Researcher: The target is the Bacillus protein listed as tRNA-Val4, possibly one domain of it: MKYTYRIYEGPLNTLMIELPEKISLVADLLEDDIHSNHGIQYLDKVLNRELDFLEISGNSCNLEIQADYTKILHRFYEDGENTCEIETIELKNLMLVWLAEYENHLRNRDSN

The starting minibinder is: NLIEEVQLVSPGGLSATLKSDGEIRLRTEPGKKATKEQYIEFLKQAFAKIEKVAAKVKDEKLREIVEYSAGIVYNMILRLQ

Predicted complex (target, then binder):
């Protein structure tokens, strides 16, 4: 994987992720929007050339997916940087590690 | 149905829906854009409503999903402050 990350527990027993500054909006995307394999399926449609382009809206972010790069736009930030670009395959890699930890985290919330 | 859908709408074109499966969905009206202050106030209202719903949900698994949704909104507020 190209990007380093750290996944940790945040407030109210939620899962959070720390990422390099250049792609910090991916943390907002993962935390707020990515809670199932649907995100992976959308990326794969473009990576597998089923579609040339796909736009998806979530709670916090919009994704503009192309085969090489995905643009992430935060819908609610007004000031400063509200977009970033990331390699689409690297976004998929981050979604995979995030979803694995998210599913484990949910299992541990149920166990007491 | 385990919970009724709950909607909150604001003048800035912001809406939040707590779905019957406990997941939160935030939307904007096309052509409208809320200020940061409007967005923060909206998220605070959404958090309070989600917490009230969570307190009334009897099914433990659904309540945990609703509580997680409240946590998502809470963290959005923290990132903006």
């Amino acid at each position: 994987m190209k990007y380093t990350y750290r996944i940790y527990e945040g407030p109210l027993n939620t899962l959070m992720i720390e990422l390099p500054e250049k792609i910090s909006l991916v943390a907002d995307l993962l935390e707020d929007d990515i809670h199932s394999n649907h995100g992976i399926q959308y990326l794969d449609k473009v990576l597998n050339r089923e579609l040339d382009f796909l736009e998806i809206s979530g709670n916090s972010c919009n994704l503009e997916i192309q085969a090489d790069y995905t643009k992430i736009l935060h819908r609610f930030y007004e000031d400063g940087e509200n977009t970033c670009e990331i390699e689409t395959i690297e976004l998929k890699n981050l979604m995979l590690v995030w979803l694995a930890e998210y599913e484990n985290h949910l299992r541990n919330r149920d166990s007491n | 149905n385990l919970i009724e859908e709950v909607q909150l709408v604001s003048p800035g074109g912001l809406s939040a829906t707590l779905k019957s499966d406990g997941e939160i969905r935030l939307r904007t009206e096309p052509g409208k854009k809320a200020t940061k202050e409007q967005y923060i106030e909206f998220l605070k209202q959404a958090f309070a409503k989600i917490e009230k719903v969570a307190a009334k949900v009897k099914d433990e698994k659904l309540r945990e999903i609703v509580e997680y949704s409240a946590g998502i909104v809470y963290n959005m507020i923290l990132r903006l402050q």

Modeller: All structures and binding effects discussed here are computed, not measured.

Researcher: What does Y68E, in the binder's second helix, do?

Modeller: It is predicted to impair binding severely. The binder's Tyr68 rests against the target's Thr14, Tyr102 and Arg109 and hydrogen-bonds to the backbone of target Leu15. With glutamate, the binder cannot be placed reliably, so there are no new contacts to interpret. Losing the ring and its hydroxyl is the likely cause. Tyr68 stays.

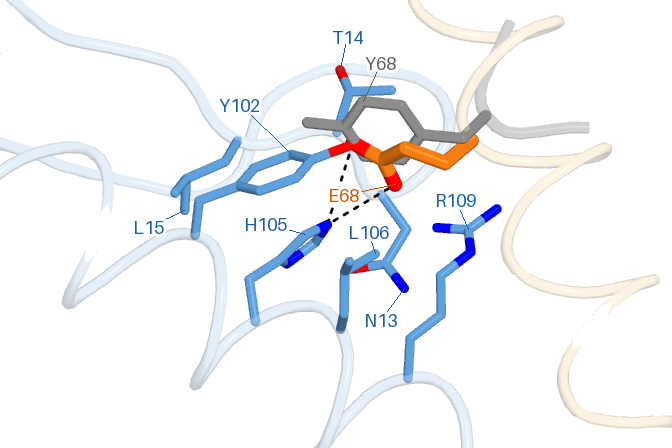
Y68E is shown near target Thr14, Leu15, Tyr102 and Arg109, with the old side chain gray, the new one orange and target residues blue. Throughout, dashed lines are the polar contacts of just the one model drawn; the text counts only contacts that most of the models share.

Researcher: And I65D, a turn earlier in that helix?

Modeller: This swap is computed to be favorable. Ile65 has no stable contact with the target, whereas Asp65 forms a salt bridge with target Arg109. The binder's Glu64 also gains a backbone hydrogen bond to that arginine, although its Leu78 leaves target Pro11. The new charge pair probably explains the gain, and this candidate becomes the best design so far.

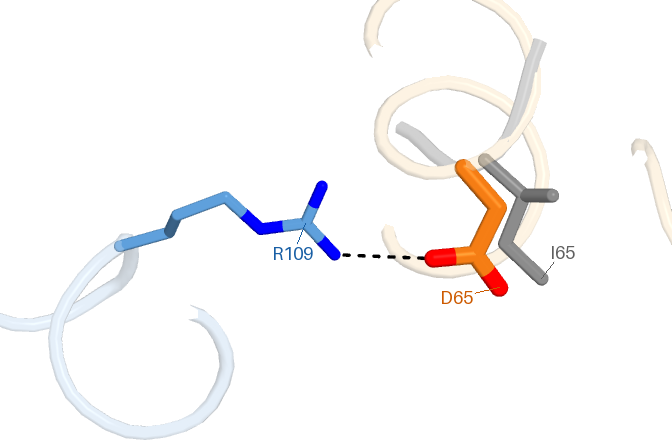
The I65D swap is shown beside target Arg109.

Researcher: With Asp65 in place, how does G71L in the same helix fare?

Modeller: It is predicted to be deleterious. Gly71 only grazes the target's Leu12 and Thr14. Leucine settles against Thr14, but among other shifts, binder Phe47 loses target Leu12 and binder Thr28 loses its hydrogen bond to target Arg75. The added bulk may change how the binder sits, so glycine is kept.

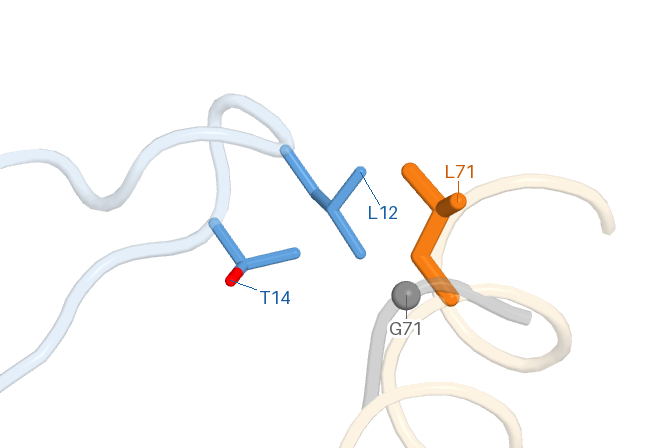
G71L is shown with target Leu12 and Thr14.

Researcher: What about Y68D?

Modeller: Aspartate is computed to be highly unfavorable, and no trustworthy arrangement of the complex emerges. A short, charged side chain presumably cannot cover the target's Thr14 and Tyr102 or reach the Leu15 backbone as tyrosine does.

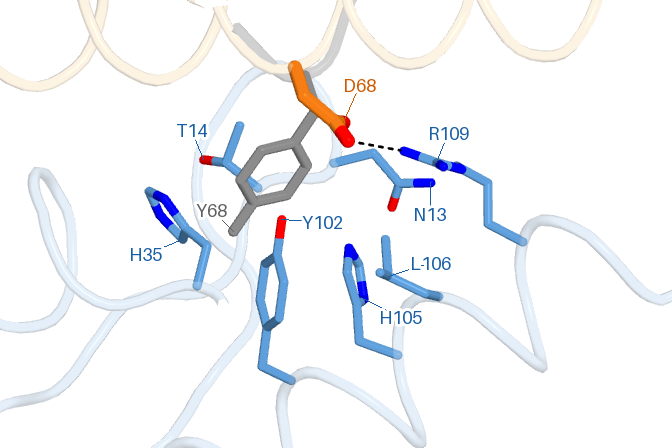
Y68D appears among target Thr14, His35, Tyr102 and Arg109.

Researcher: How does the opposite charge, Y68R, compare with the best design so far?

Modeller: It is predicted to impair binding greatly. Tyrosine's packing and hydrogen bond disappear, and Arg68 lies close to target Arg109, where the two positive charges should repel. The binder's Glu64 also loses its backbone hydrogen bond to Arg109.

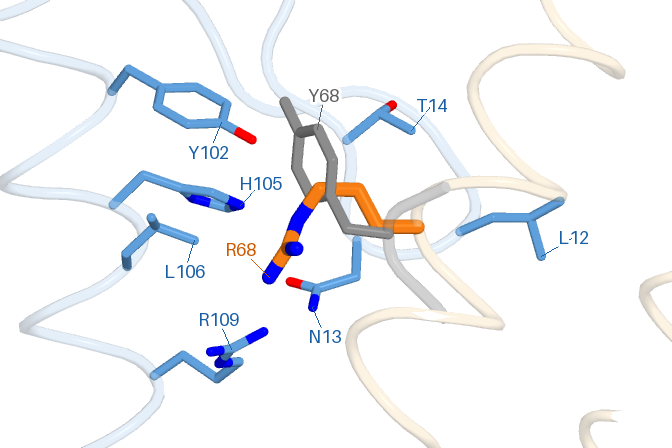
Y68R is drawn with target Thr14, Tyr102 and Arg109.

Researcher: What happens with R25G, in the binder's third strand?

Modeller: The swap is computed to be unfavorable. Arginine and glycine both make only glancing contact with target Asn59. Elsewhere the binder gains packing on the target's His74, Phe76 and Tyr77, while its Ile72 leaves target His35. These contacts don't clearly explain the result, though glycine's flexibility might unsettle the strand. Arg25 remains.

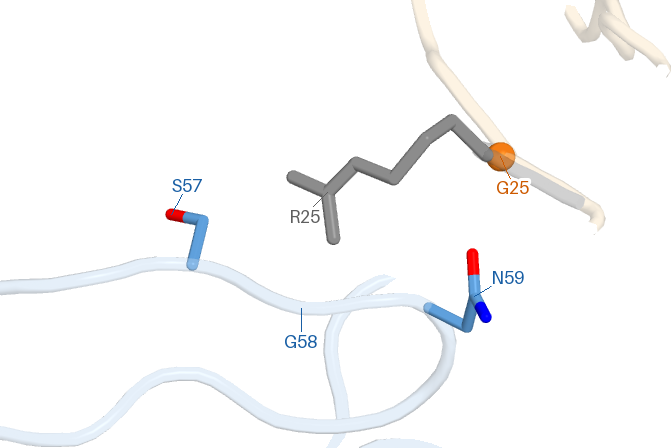
R25G is shown next to target Ser57, Gly58 and Asn59.

Researcher: And G71F, back in the second helix?

Modeller: Phenylalanine is predicted to impair binding. Its ring lies against the target's Leu12 and Thr14, which glycine hardly reaches, but binder Phe47 again loses Leu12. Both larger residues make contacts of their own while costing that one, which suggests that glycine leaves room for the surrounding surfaces to fit together.

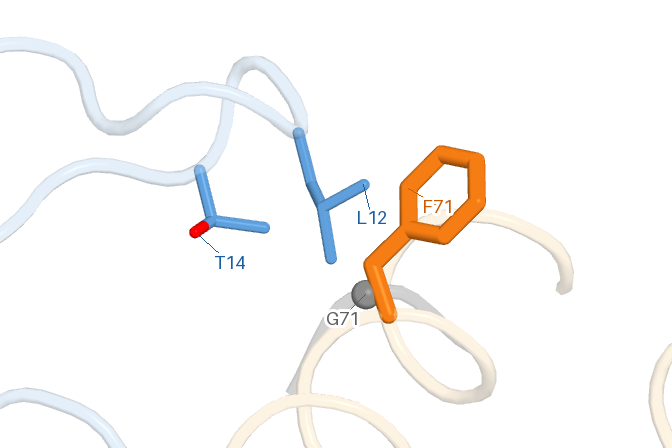
G71F appears beside target Leu12 and Thr14.

Researcher: What does an uncharged replacement, Y68L, do?

Modeller: It is predicted to be strongly deleterious. Leucine still contacts the target's Thr14 and Tyr102, but its side chain cannot hydrogen-bond to the Leu15 backbone. Binder Ile72 also comes away from target Asp32 and His35. Hydrophobic contact alone seems insufficient here.

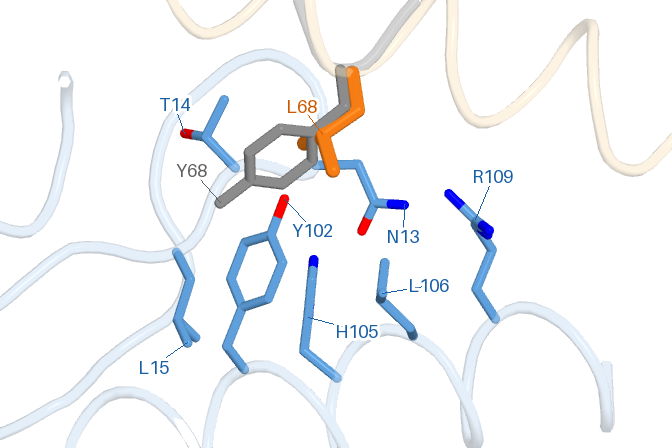
Y68L is shown with target Thr14, Leu15 and Tyr102.

Researcher: How does Y68E fare now that the binder carries Asp65?

Modeller: It is again computed to be very unfavorable. This time Glu68 hydrogen-bonds to the target's Tyr102 and His105 and forms a salt bridge with Arg109. Those links apparently cannot replace tyrosine's packing and its bond to target Leu15, perhaps because a carboxylate pays heavily for shedding water.

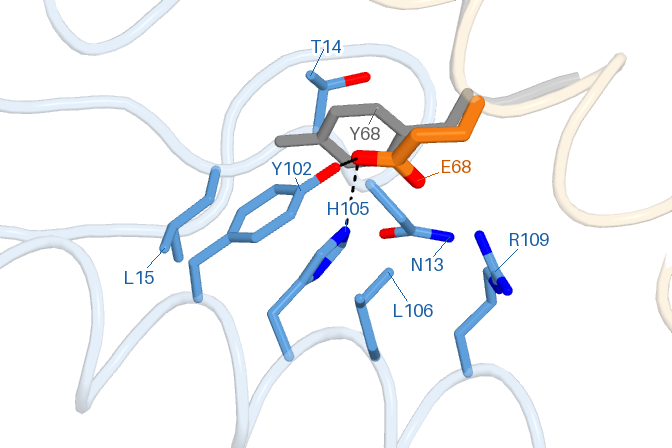
Y68E is drawn among target Leu15, Tyr102, His105 and Arg109.

Researcher: What about M76R, farther along the second helix?

Modeller: This candidate is predicted to impair binding sharply. Met76 rests on target Asp32, while Arg76 forms salt bridges with the target's Asp28, Glu31 and Asp32. That looks complementary, but binder Arg79 already pairs with those acids. A second arginine may crowd the patch and shift the binder, which would fit the loss of hydrogen bonds to target Arg75 and Arg109. Methionine stays.

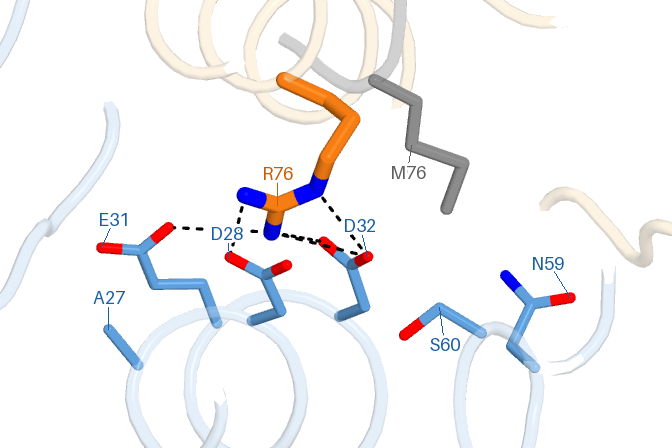
M76R is shown near target Asp28, Glu31 and Asp32.

Researcher: And E64A, in the same helix?

Modeller: Alanine is predicted to improve binding. It gives up glutamate's salt bridge with target Arg109 but keeps the packing and the backbone hydrogen bond, and binder Lys61 gains contact with target Asp110. Glu64 sits near that aspartate in the starting design, so removing its charge may ease repulsion while binder Asp65 still pairs with the arginine. The best design so far is now I65D+E64A.

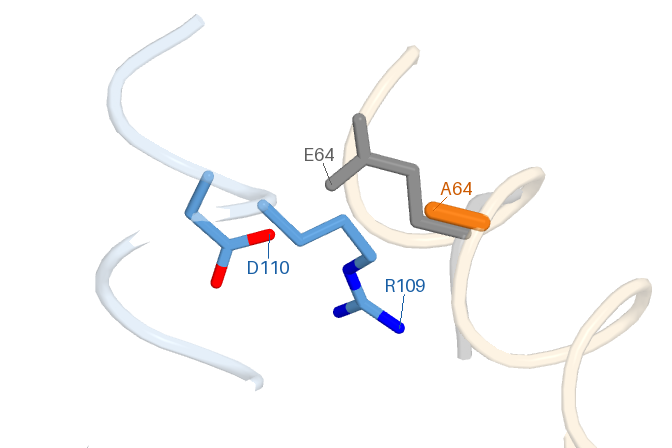
E64A appears with target Arg109 and Asp110.

Researcher: On that background, what does L26Y in the third strand do?

Modeller: It is computed to be strongly unfavorable. Leu26 lies against target Asn59, with backbone hydrogen bonds to both Asn59 and target Arg75. Tyrosine adds contact with target Phe76 but loses the Arg75 bond. Although new backbone bonds form elsewhere along that target loop, binder Arg79 loses its salt bridge to target Asp32. The ring may force a poorer overall fit.

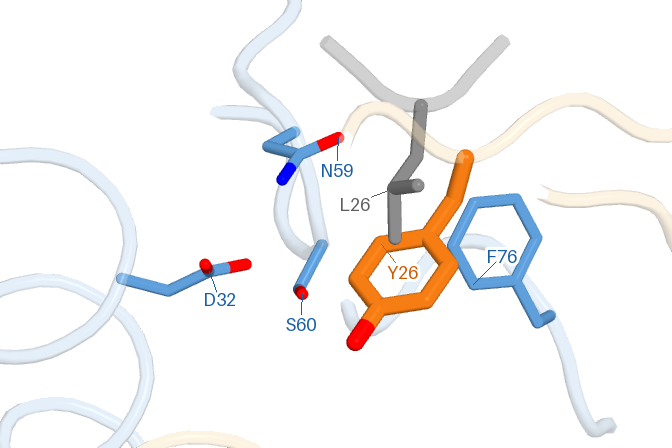
L26Y is drawn with target Asp32, Asn59, Ser60 and Phe76.

Researcher: How does Y68L behave with Ala64 present?

Modeller: It is predicted to be deleterious, by a smaller margin than before. Leucine again preserves contact with the target's Thr14 and Tyr102 while forfeiting the bond to Leu15. That points to a role for tyrosine's hydroxyl, though this swap cannot separate the hydroxyl from the ring.

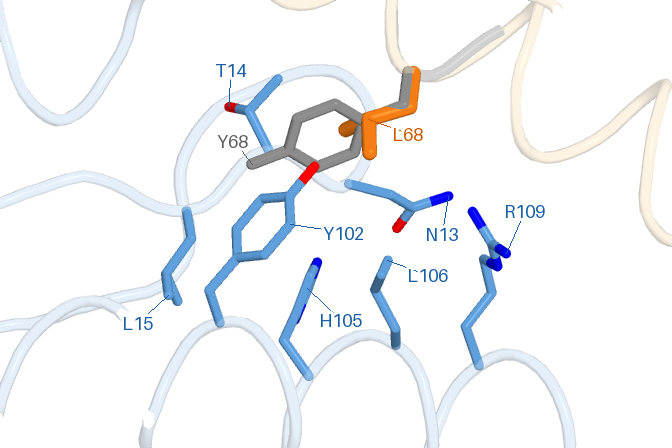
Y68L appears near target Thr14, Leu15 and Tyr102.

Researcher: What about R25N?

Modeller: That swap is predicted to be neutral. Like arginine, asparagine just brushes target Asn59, and no other contacts change. Arginine's charge and length therefore seem dispensable, and glycine's penalty may indeed come from backbone flexibility. The best design so far keeps Arg25.

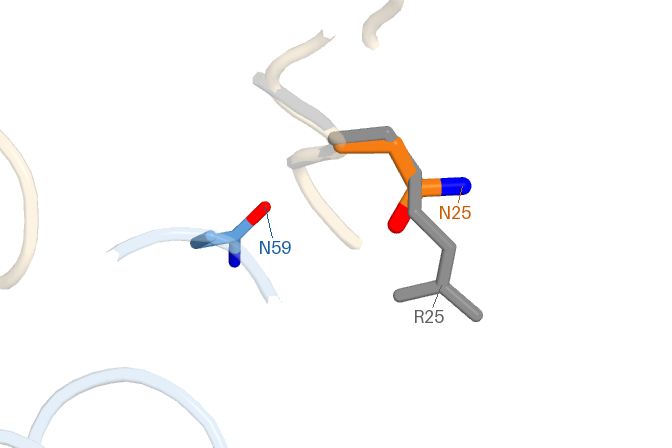
R25N is shown beside target Asn59.

Researcher: And L26Q, next door?

Modeller: Glutamine is predicted to impair binding severely. It keeps leucine's contacts, adds hydrogen bonds to target Asn59 and reaches target Phe76. However, binder Ile24 loses its backbone hydrogen bond to Asn59, and binder Ala64 loses its bond to target Arg109. As with tyrosine here, the new contacts seem to come at the expense of the existing backbone pairing.

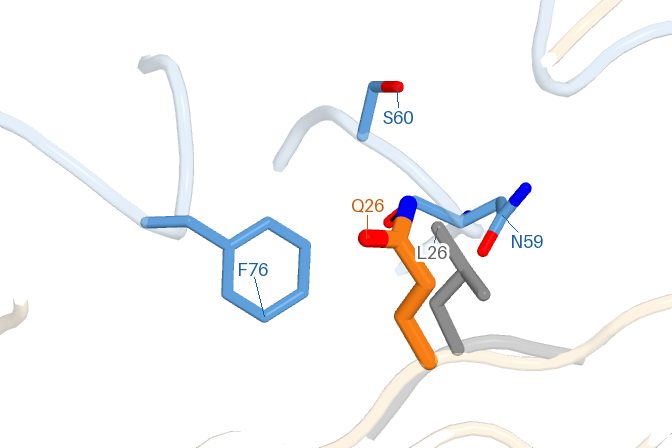
L26Q is drawn with target Asn59, Ser60 and Phe76.

Researcher: What does Y68E do with the binder's nearby Glu64 gone?

Modeller: It is still computed to be highly unfavorable. Glu68 engages the target's His105 and Arg109 in place of Thr14, Leu15 and Tyr102. Repulsion from binder Glu64 thus cannot be the whole explanation, and the missing tyrosine contacts are the likelier common cause.

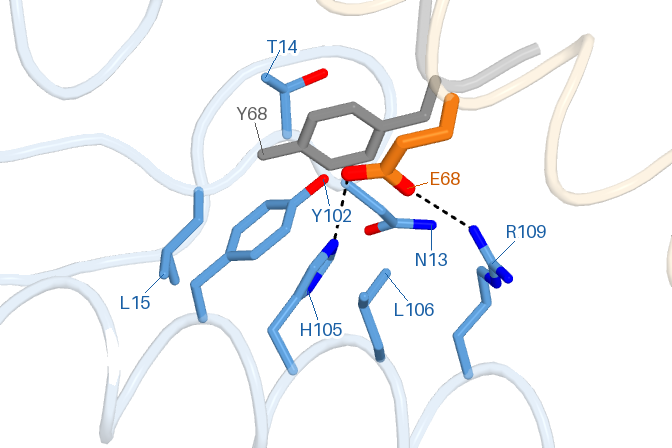
Y68E is shown among target Thr14, Leu15, Tyr102, His105 and Arg109.

Researcher: How about L14V, in the binder's second strand?

Modeller: Valine is predicted to be deleterious. Binder Leu14 touches target Phe76, while Val14 makes no lasting contact with the target. With no other contacts changing, the shorter side chain probably just falls short of the ring. Leucine is retained.

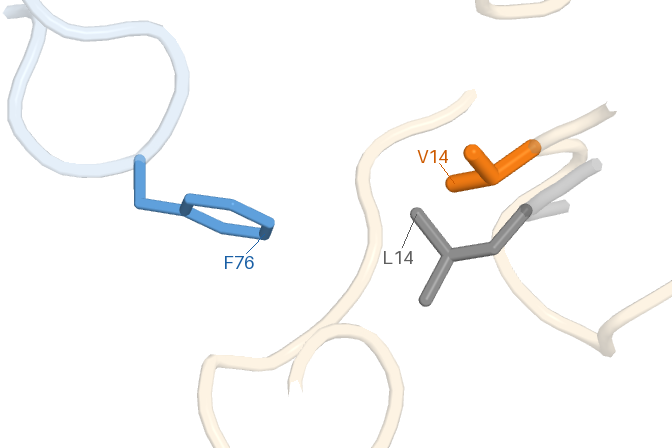
L14V appears beside target Phe76.

Researcher: And Y39K, in the first helix?

Modeller: This swap is predicted to be beneficial. Tyr39 leans on target Phe76, and lysine keeps that contact while adding a hydrogen bond to the Phe76 backbone. The binder's Phe42 and Leu43 now meet Phe76 too, although its Leu14 no longer does and its Ile72 leaves target His35. Lysine's slim chain and amino tip may let the target loop nestle closer to this helix. The swap is carried forward.

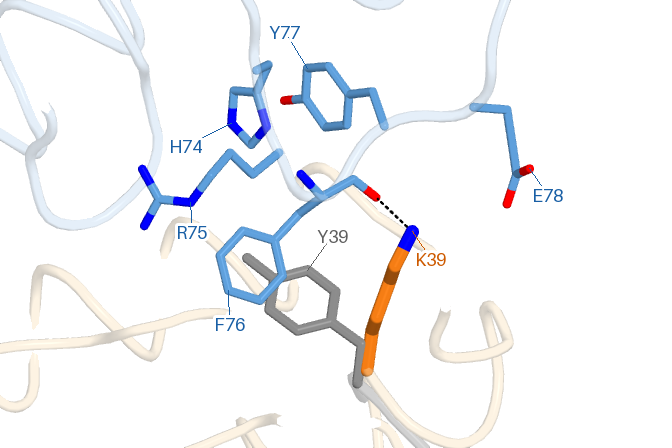
Y39K is drawn with target Arg75, Phe76 and Tyr77.

Researcher: Which candidate is best overall?

Modeller: It is Y39K+E64A+I65D, which is predicted to improve binding greatly over the start and has a confidently modelled interface. Its sequence is: NLIEEVQLVSPGGLSATLKSDGEIRLRTEPGKKATKEQKIEFLKQAFAKIEKVAAKVKDEKLRADVEYSAGIVYNMILRLQ

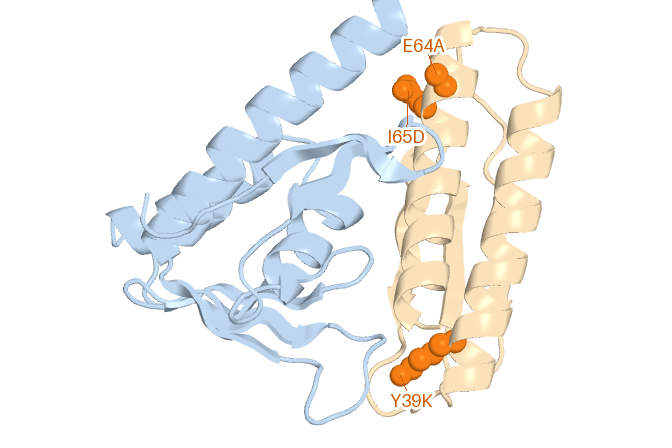
The whole final complex is shown with the target pale blue, the binder pale orange and the side chains changed by Y39K+E64A+I65D as orange spheres.

Researcher: So what does this target want from a binder?

Modeller: The predictions most consistently favor tyrosine at binder position 68, covering the target's Thr14 and Tyr102 and bonding to the Leu15 backbone. Along the same helix, they favor aspartate at 65 opposite target Arg109, a small neutral residue at 64 and glycine at 71. Binder Arg79 serves the target's acidic patch of Asp28, Glu31 and Asp32, with methionine preferred over another arginine at binder position 76. The binder's Tyr74 and Asn75 contact the target stretch from Pro11 to Met16, though like Arg79 they are not tested by any swap.

Facing the target's loops, the predictions favor leucine at binder position 26, preserving the strand's backbone bonds to target Asn59 and Arg75. They also favor lysine at binder position 39, with hydrophobic neighbours around target Phe76.

They disfavor charged or aliphatic replacements for the binder's Tyr68, bulk at 71, glycine at 25, tyrosine or glutamine at 26, and valine at 14, at least alongside Tyr39. Extra hydrogen bonds and salt bridges are no guarantee of better predicted binding, particularly when they displace the contacts that seem to hold the binder in position.